Side-chain changes in an antibody against a bacterial RCK domain protein

The starting design is an antibody Fv modelled on a largely helical, arginine-rich face of a bacterial RCK N-terminal domain-containing protein. All structures and outcomes here are model predictions, untested by experiment.

Target: MGDANRNVEFARFIVRQFPRARTVLVVADGKGELSRKLANRGLRVRVIEARPRFSGRAHKHLDYRRGTFTRDTPITEDLVVAMHPDEATAEVILAARAQRKPFAVVPCCHKGDPAISGGVSNYEGWLRRLVSLWPPMQEGALHIQGRNRVLYRRSV

Starting design: VH: EVQLVESGGGLVQPGGSLRLSCAASGFTISDELIHWVRQAPGKGLEWVASINQRRDFESYADSVKGRFTISADTSKNTAYLQMNSLRAEDTAVYYCARIGFGGYGYDDPDIDLAYWGQGTLVTVSS VL: DIQMTQSPSSLSASVGDRVTITCRASQSIFFEVAWYQQKPGKAPKLLIYSFNIRPSGVPSRFSGSRSGTDFTLTISSLQPEDFATYYCQQDDEGITFGQGTKVEIK

Co-folded model of the target and the binder:
Amino acid sequence: MGDANRNVEFARFIVRQFPRARTVLVVADGKGELSRKLANRGLRVRVIEARPRFSGRAHKHLDYRRGTFTRDTPITEDLVVAMHPDEATAEVILAARAQRKPFAVVPCCHKGDPAISGGVSNYEGWLRRLVSLWPPMQEGALHIQGRNRVLYRRSV
Amino acid sequence: EVQLVESGGGLVQPGGSLRLSCAASGFTISDELIHWVRQAPGKGLEWVASINQRRDFESYADSVKGRFTISADTSKNTAYLQMNSLRAEDTAVYYCARIGFGGYGYDDPDIDLAYWGQGTLVTVSS
Amino acid sequence: DIQMTQSPSSLSASVGDRVTITCRASQSIFFEVAWYQQKPGKAPKLLIYSFNIRPSGVPSRFSGSRSGTDFTLTISSLQPEDFATYYCQQDDEGITFGQGTKVEIK
């Protein structure tokens, strides 16, 4: 399990680092916590989640849908983000690159994407592989325990 | 230094109008989520309205919807609360407030996560 | 609407006491609960945000915790400057405050 504050800290990061964004696509948001926190901070949010566990309350600026996100999924929003998206981590980066969209992702697990990982078996090596997908990439860290590194690009 | 200064309070008759101002310094007000919170004499805190102008976001408490309008003017770095059709129960000290950010901002790495003005008193009385 | 029911409404305590104040959310909410301290004639001051995070400059004797829909502010050793009214606040759905807890000197 991750830090209980991971979603609010990522929401704070997003709001601060992307001050001009009005719309955001959230990939793999499980119970909908990150998306609701973004909507409460004034963003219009669309969610694509392959395995919905939505337990959040409805919000008029939040559109939560079941779906599979791939690198070919259209990003109509100003920004695409993902918190610990498991196998979708590289797909978010590649979709953002292809469509020239700002993004932010907090990577978690490397073992769900062997084609991208190239046999990398540790977190730091996985981060280096992800950064290589669209350099130059900005890197930061959330104020949370565990896998807290953020990979992002504000300019495209 | 981040500061918020409210003004525009005063005595007004029921059915009247007032416009409160919240002048900001140390940050760009239109980039931030700004709140109005009121406190009736001897009572607790009650949220009134919120705005983030850059994101075209406004939100109101049910008790003030249709009567109050929140806005901001980037050129004056000031938020406003236009209060119409005032009632006795609107009597309160009105605060403006901003939520801070924990070290993710480019403005201030020494984090102060909430900023409140000192308030302005509105009295609605015949 | 989500109500925050705060208890107790007042309490008396001595310097050095451990003080616990509880807010119960009327429905399940995500972790966005804040705690504020307010002294007479002053604006509220943030003590805790995101249920358990203490801003820089807030003394370490203040802490927050959660169990289900119950959120707790604890002052581990009450100091003279801690006699004030305390409010909880949620912003998961709208913004609502608890009704306040007045902490008085015994």

Numbering runs sequentially along each chain, and residues not marked heavy or light are the target's. Heavy CDR-H3 lies against the helix carrying R12 and R16, while CDR-H2 meets the loops around R20 and G42. The light chain reaches N5, R57 and the helix from E33 to R41. Each round is compared with the reference, the best design so far.

1. Heavy S30, in CDR-H1, has no lasting hold on the target. Claim: heavy S30F and the reference are predicted to bind about equally. True or false? Prediction: False; the variant binds worse and is dropped. Phenylalanine finds no partner either. CDR-H3 contacts shift, but they do not clearly explain the decline.

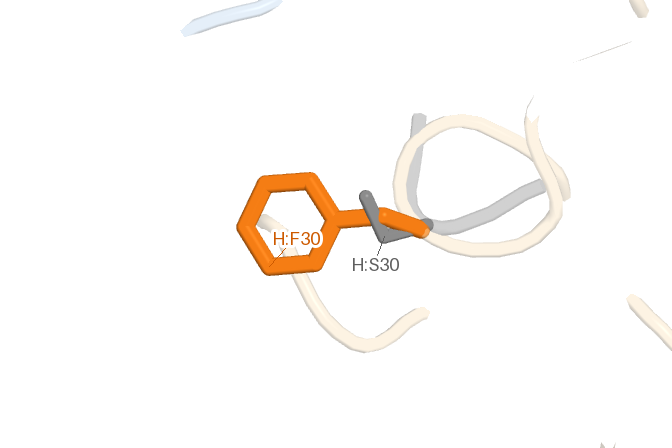
Heavy S30F, with no target residue near enough to draw; close-ups show old side chains in gray, new ones in orange and target residues in blue. In every panel, a dashed line is a polar contact in that particular model; only those that persist from model to model count as bonds in the text.

2. Heavy R55, in CDR-H2, hydrogen-bonds to the backbone of V15, F18 and A21 and touches P19, G42 and L43. Does heavy R55L improve or worsen predicted binding? Prediction: It improves it, becoming the reference. Leucine nestles against R22, G42 and L43, its backbone bonds to R44, and heavy N52 and R54 gain bonds to the target backbone. An uncharged, hydrophobic side chain probably suits this arginine-lined patch better than another positive charge.

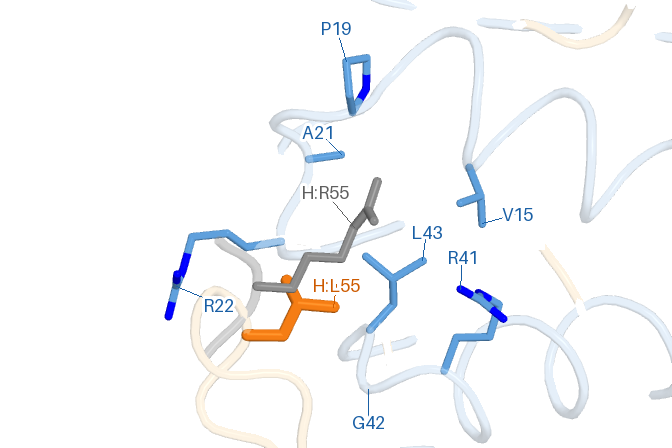
Heavy R55L with V15, P19, A21, R22, R41, G42 and L43.

3. Light D91, in CDR-L3, bonds to N40 through its backbone. Is light D91F expected to increase affinity? Prediction: Yes, an increase is expected, and the change is kept. The backbone bond survives, and the ring rests against N40 and R41. Light E32 gains a salt bridge to R41, though light D92 loses one to R36. The ring likely adds contact surface that aspartate left unused.

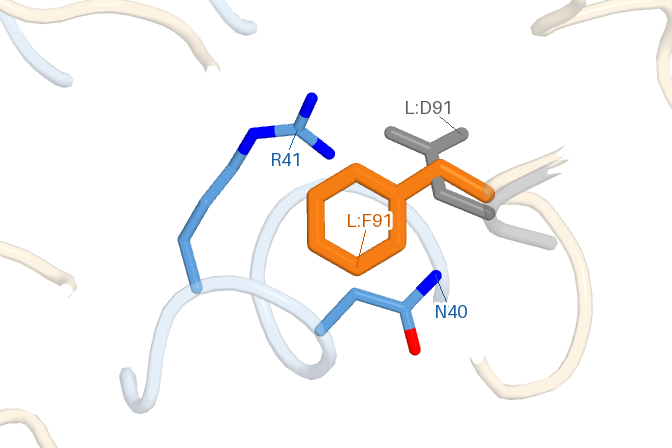
Light D91F with N40 and R41.

4. Heavy F101, in CDR-H3, sits among V8, A11, R12, V15 and R41. True or false: heavy F101P would favor binding in the model. Prediction: False; it would strongly disfavor binding, so phenylalanine stays. Proline contacts only R12, and heavy G102 loses its backbone bond to R16. Proline is probably too small to span this partly hydrophobic patch, and may also distort the loop.

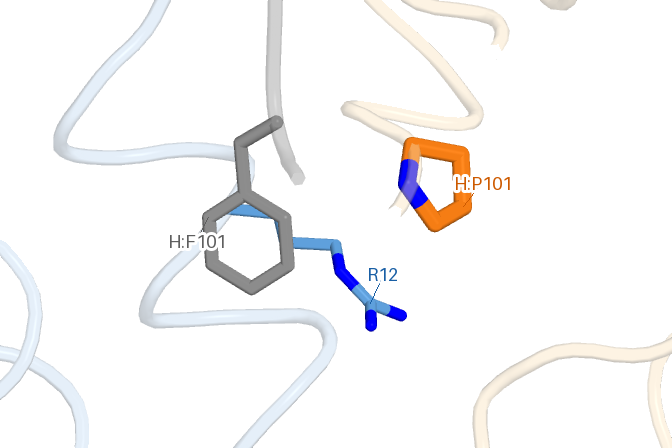
Heavy F101P with R12, the old binder laid onto the new pose.

5. Light D92, in CDR-L3, forms a salt bridge with K37 and a backbone bond to N40. Claim: light D92Y and the reference are predicted to bind about equally. True or false? Prediction: False; the variant binds far worse and is discarded. Its placement is too uncertain to read contacts from. Losing a negative charge beside K37 is a plausible cause, as is the added bulk.

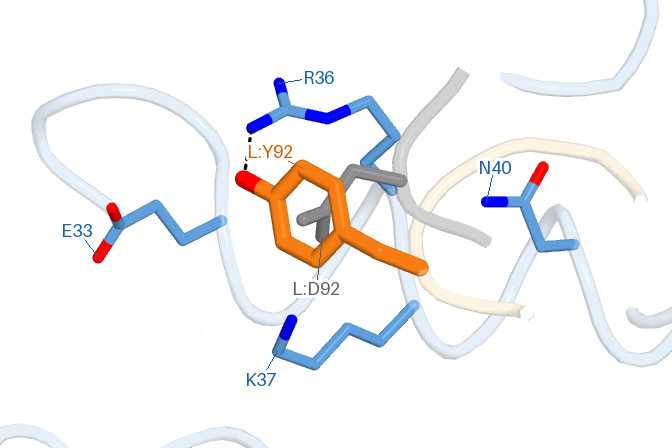
Light D92Y with E33, R36, K37 and N40.

6. Heavy G102, in CDR-H3, makes a backbone hydrogen bond to R16. Can you tell whether heavy G102P improves or worsens predicted binding? Prediction: Neither; it looks neutral, and glycine stays. Proline only grazes R12 and R16, while light Y49 picks up V8. The lost bond seems dispensable or compensated.

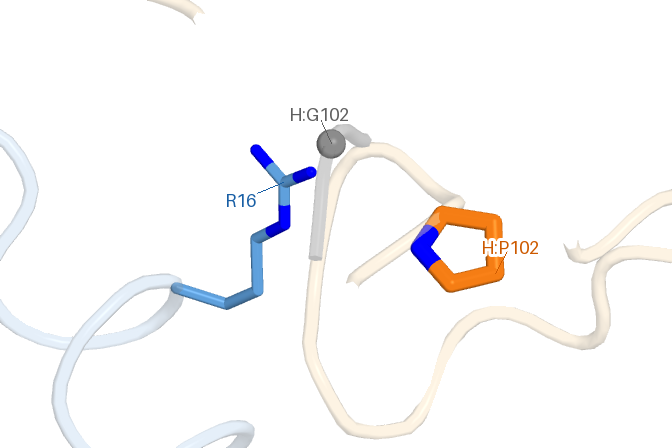
Heavy G102P with R16.

7. Heavy G100, also in CDR-H3, makes no consistent target contact. Is heavy G100I expected to raise affinity? Prediction: No; a large decrease is expected, so glycine remains. Isoleucine just brushes R41, while heavy L33 loses R41 and heavy F101 loses V8. A branched side chain may crowd its neighbours or prevent a backbone shape that glycine allows.

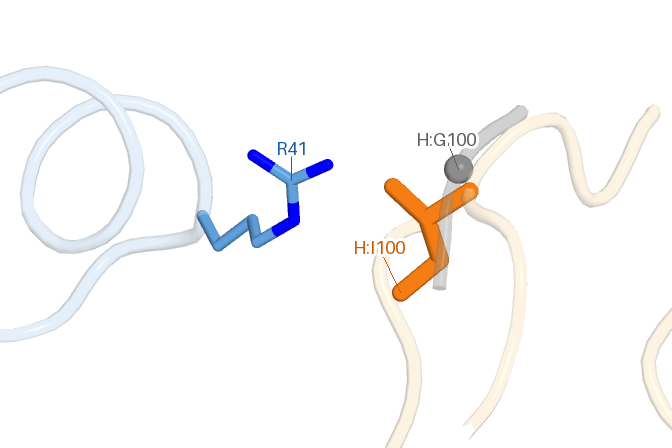
Heavy G100I with R41.

8. Neither heavy I99 in CDR-H3 nor light F31 in CDR-L1 holds the target steadily in the reference. True or false: heavy I99D/light F31Q would favor binding in the model. Prediction: True, and both carry forward. Heavy D99 forms a salt bridge with R41, and light Q31 hydrogen-bonds to E33, K37 and the backbone of A4. Polar groups appear to suit these charged surroundings, though neither change can be credited alone.

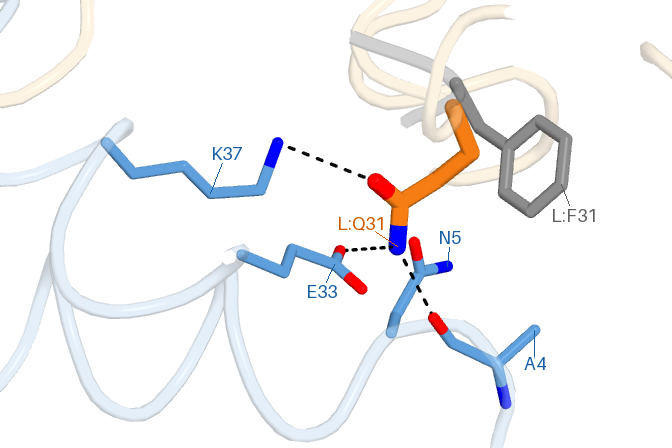
Light F31Q with A4, N5, E33 and K37.

9. Heavy F101 covers V8, A11, R12, V15 and R41, and light I53, in CDR-L2, leans on N5. Claim: heavy F101A/light I53T and the reference are predicted to bind about equally. True or false? Prediction: False; the variant binds far worse, and both changes are dropped. Threonine hydrogen-bonds to N5, but alanine keeps only a backbone bond to R16. Given round 4, the missing ring is the likelier cause, although this pair cannot establish that.

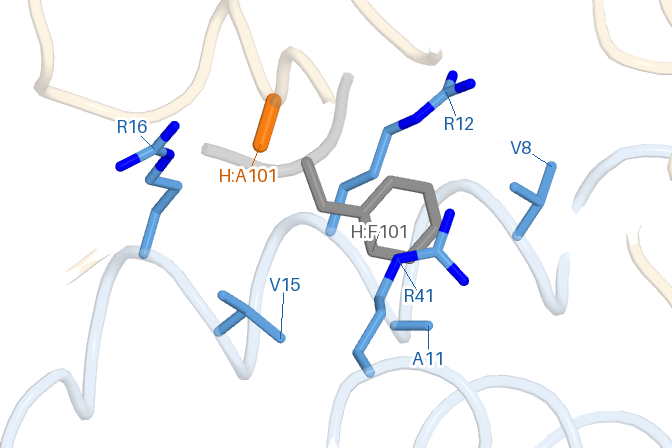
Heavy F101A with V8, A11, R12, V15, R16 and R41.

10. Light F51, in CDR-L2, lies against A4 and N5. Does light F51Y improve or worsen predicted binding? Prediction: Neither, so the reference stands. Tyrosine keeps only A4, and light S50 loses a bond to N5. The added hydroxyl apparently finds nothing useful to do.

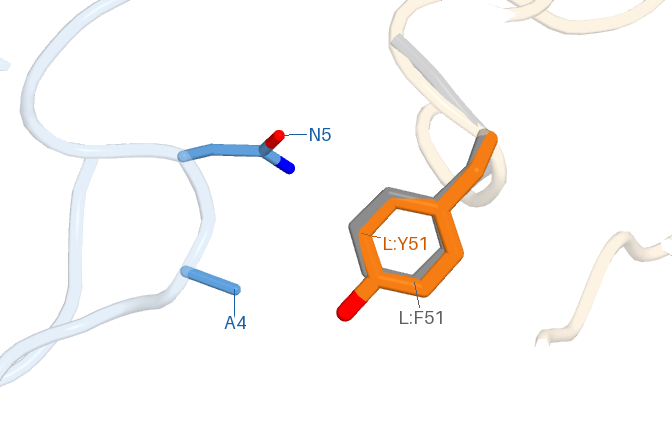
Light F51Y with A4 and N5.

11. Heavy E58, in CDR-H2, bonds to K60 through its backbone. Is heavy E58W expected to increase affinity? Prediction: No; it should stay about the same, and glutamate remains. Tryptophan only skims K60, suggesting that neither side chain contributes much.

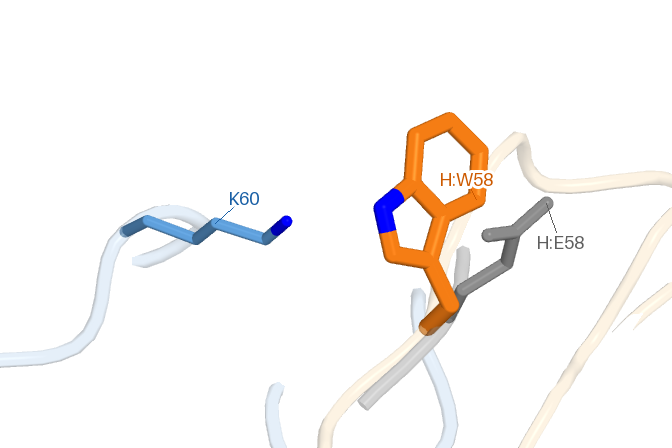
Heavy E58W with K60.

12. Heavy Y104, in CDR-H3, now rests on P19. True or false: heavy Y104H would favor binding in the model. Prediction: False; binding would be essentially unaffected, and tyrosine stays. Histidine makes glancing contact with R16, so the P19 contact looks peripheral.

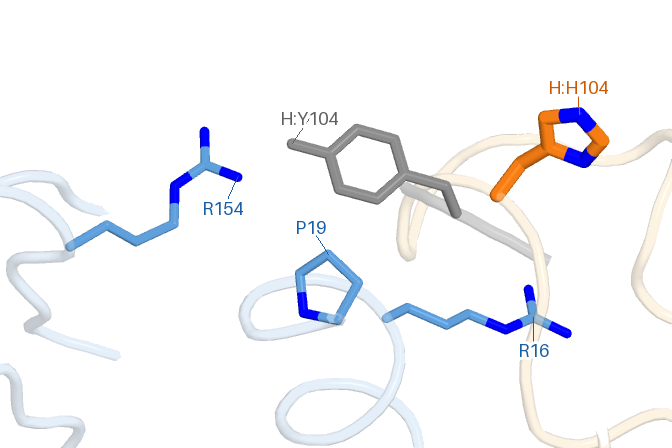
Heavy Y104H with R16, P19 and R154.

13. Light I53 sits against N5. Claim: light I53F and the reference are predicted to bind about equally. True or false? Prediction: True, and isoleucine is retained. The ring leaves N5 and scarcely reaches H143, so its extra size seems to buy nothing.

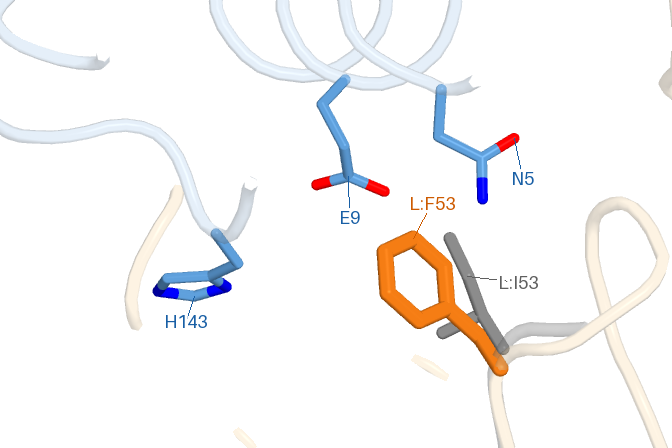
Light I53F with N5, E9 and H143.

14. Heavy D107, in CDR-H3, grazes A141 and H143. Can you tell whether heavy D107P improves or worsens predicted binding? Prediction: Neither; the reference holds. Proline settles against H143, but heavy Y106 stops resting there and heavy F101 loses its bond to R16. Gain and losses may cancel.

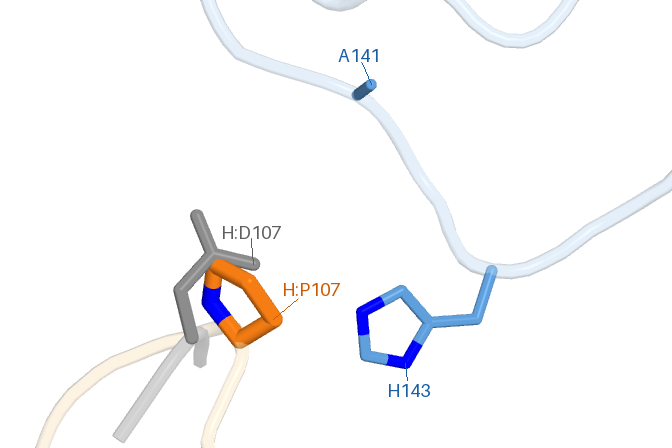
Heavy D107P with A141 and H143.

15. Heavy L113, near the end of CDR-H3, brushes R12 and R16. Is heavy L113I expected to raise affinity? Prediction: No; little difference is expected, and leucine stays. Isoleucine loses those faint contacts, which were probably worth little.

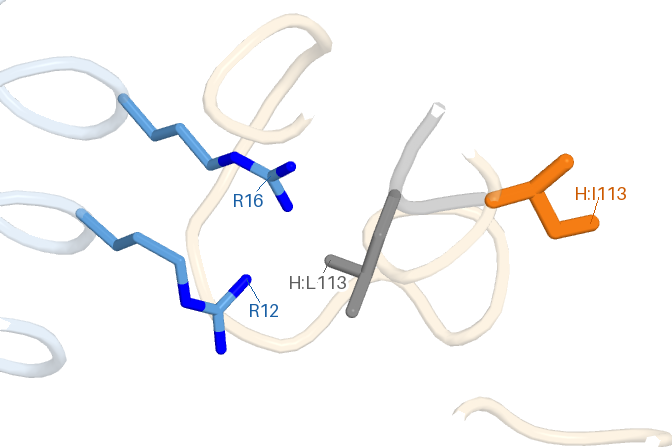
Heavy L113I with R12 and R16.

16. Light F30, in CDR-L1, lies across K31, E33 and R36. True or false: light F30Y would favor binding in the model. Prediction: False; binding would be much the same, so phenylalanine remains. Tyrosine keeps E33 and R36 and bonds to the K31 backbone, but light Q31 loses its bonds to A4 and E33, perhaps offsetting the gain.

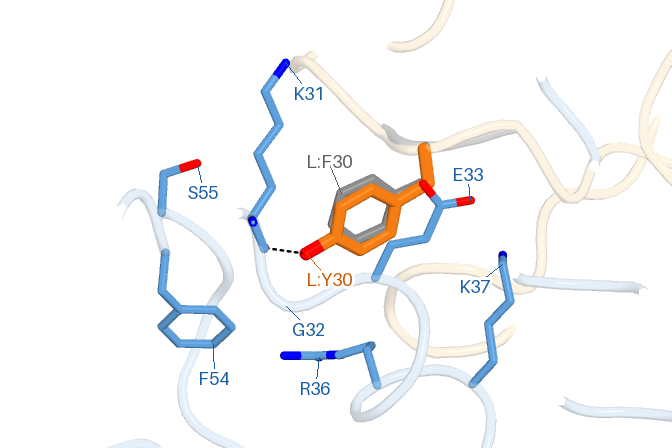
Light F30Y with K31, G32, E33, R36 and K37.

17. Heavy G105, in CDR-H3, is just within reach of R16 and Q17. Claim: heavy G105N and the reference are predicted to bind about equally. True or false? Prediction: True, and the change is not kept. Asparagine meets the same residues just as faintly, suggesting there is room here but no ready partner.

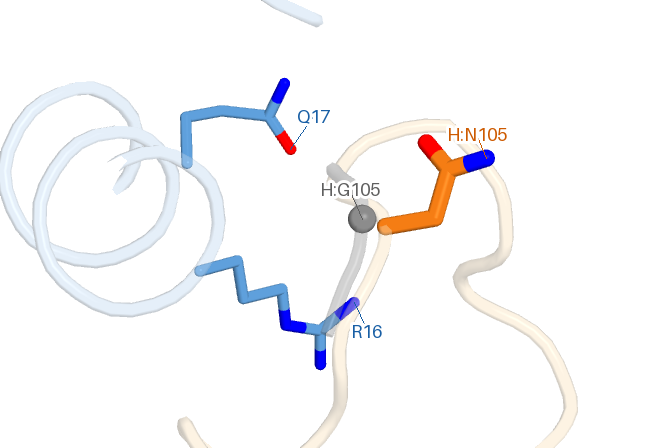
Heavy G105N with R16 and Q17.

The best design comes from round 8 and carries heavy R55L/I99D and light F31Q/D91F. It is predicted to bind far better than the start, with a confidently modelled interface.

Final design: VH: EVQLVESGGGLVQPGGSLRLSCAASGFTISDELIHWVRQAPGKGLEWVASINQRLDFESYADSVKGRFTISADTSKNTAYLQMNSLRAEDTAVYYCARDGFGGYGYDDPDIDLAYWGQGTLVTVSS VL: DIQMTQSPSSLSASVGDRVTITCRASQSIFQEVAWYQQKPGKAPKLLIYSFNIRPSGVPSRFSGSRSGTDFTLTISSLQPEDFATYYCQQFDEGITFGQGTKVEIK

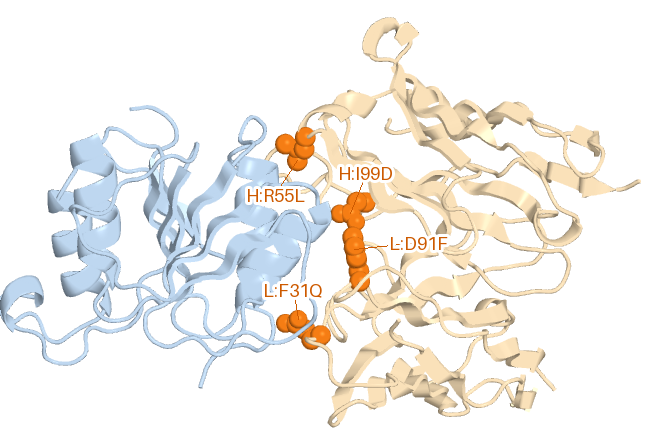
The final complex, with the target in pale blue, the binder in pale orange and side chains differing from the start as orange spheres.

The predictions favor hydrophobic contact supported by well-placed acidic groups. They favor a large ring at heavy 101 over V8, A11 and V15, glycine beside it at heavy 100, leucine at heavy 55 against G42 and L43, and phenylalanine at light 91 against N40 and R41. Aspartate at light 92 pairs with K37. Heavy D99, which pairs with R41, and light Q31, which bonds to E33 and K37, are favored together. Light E32 and heavy Y106 are also well connected, though never varied.

The predictions argue against shrinking heavy 101, adding bulk at heavy 100 or heavy 30, restoring arginine at heavy 55, and trading the charge at light 92 for a ring. Swaps at lightly engaged positions, or of phenylalanine for tyrosine at light 30 and 51, offer little computed benefit.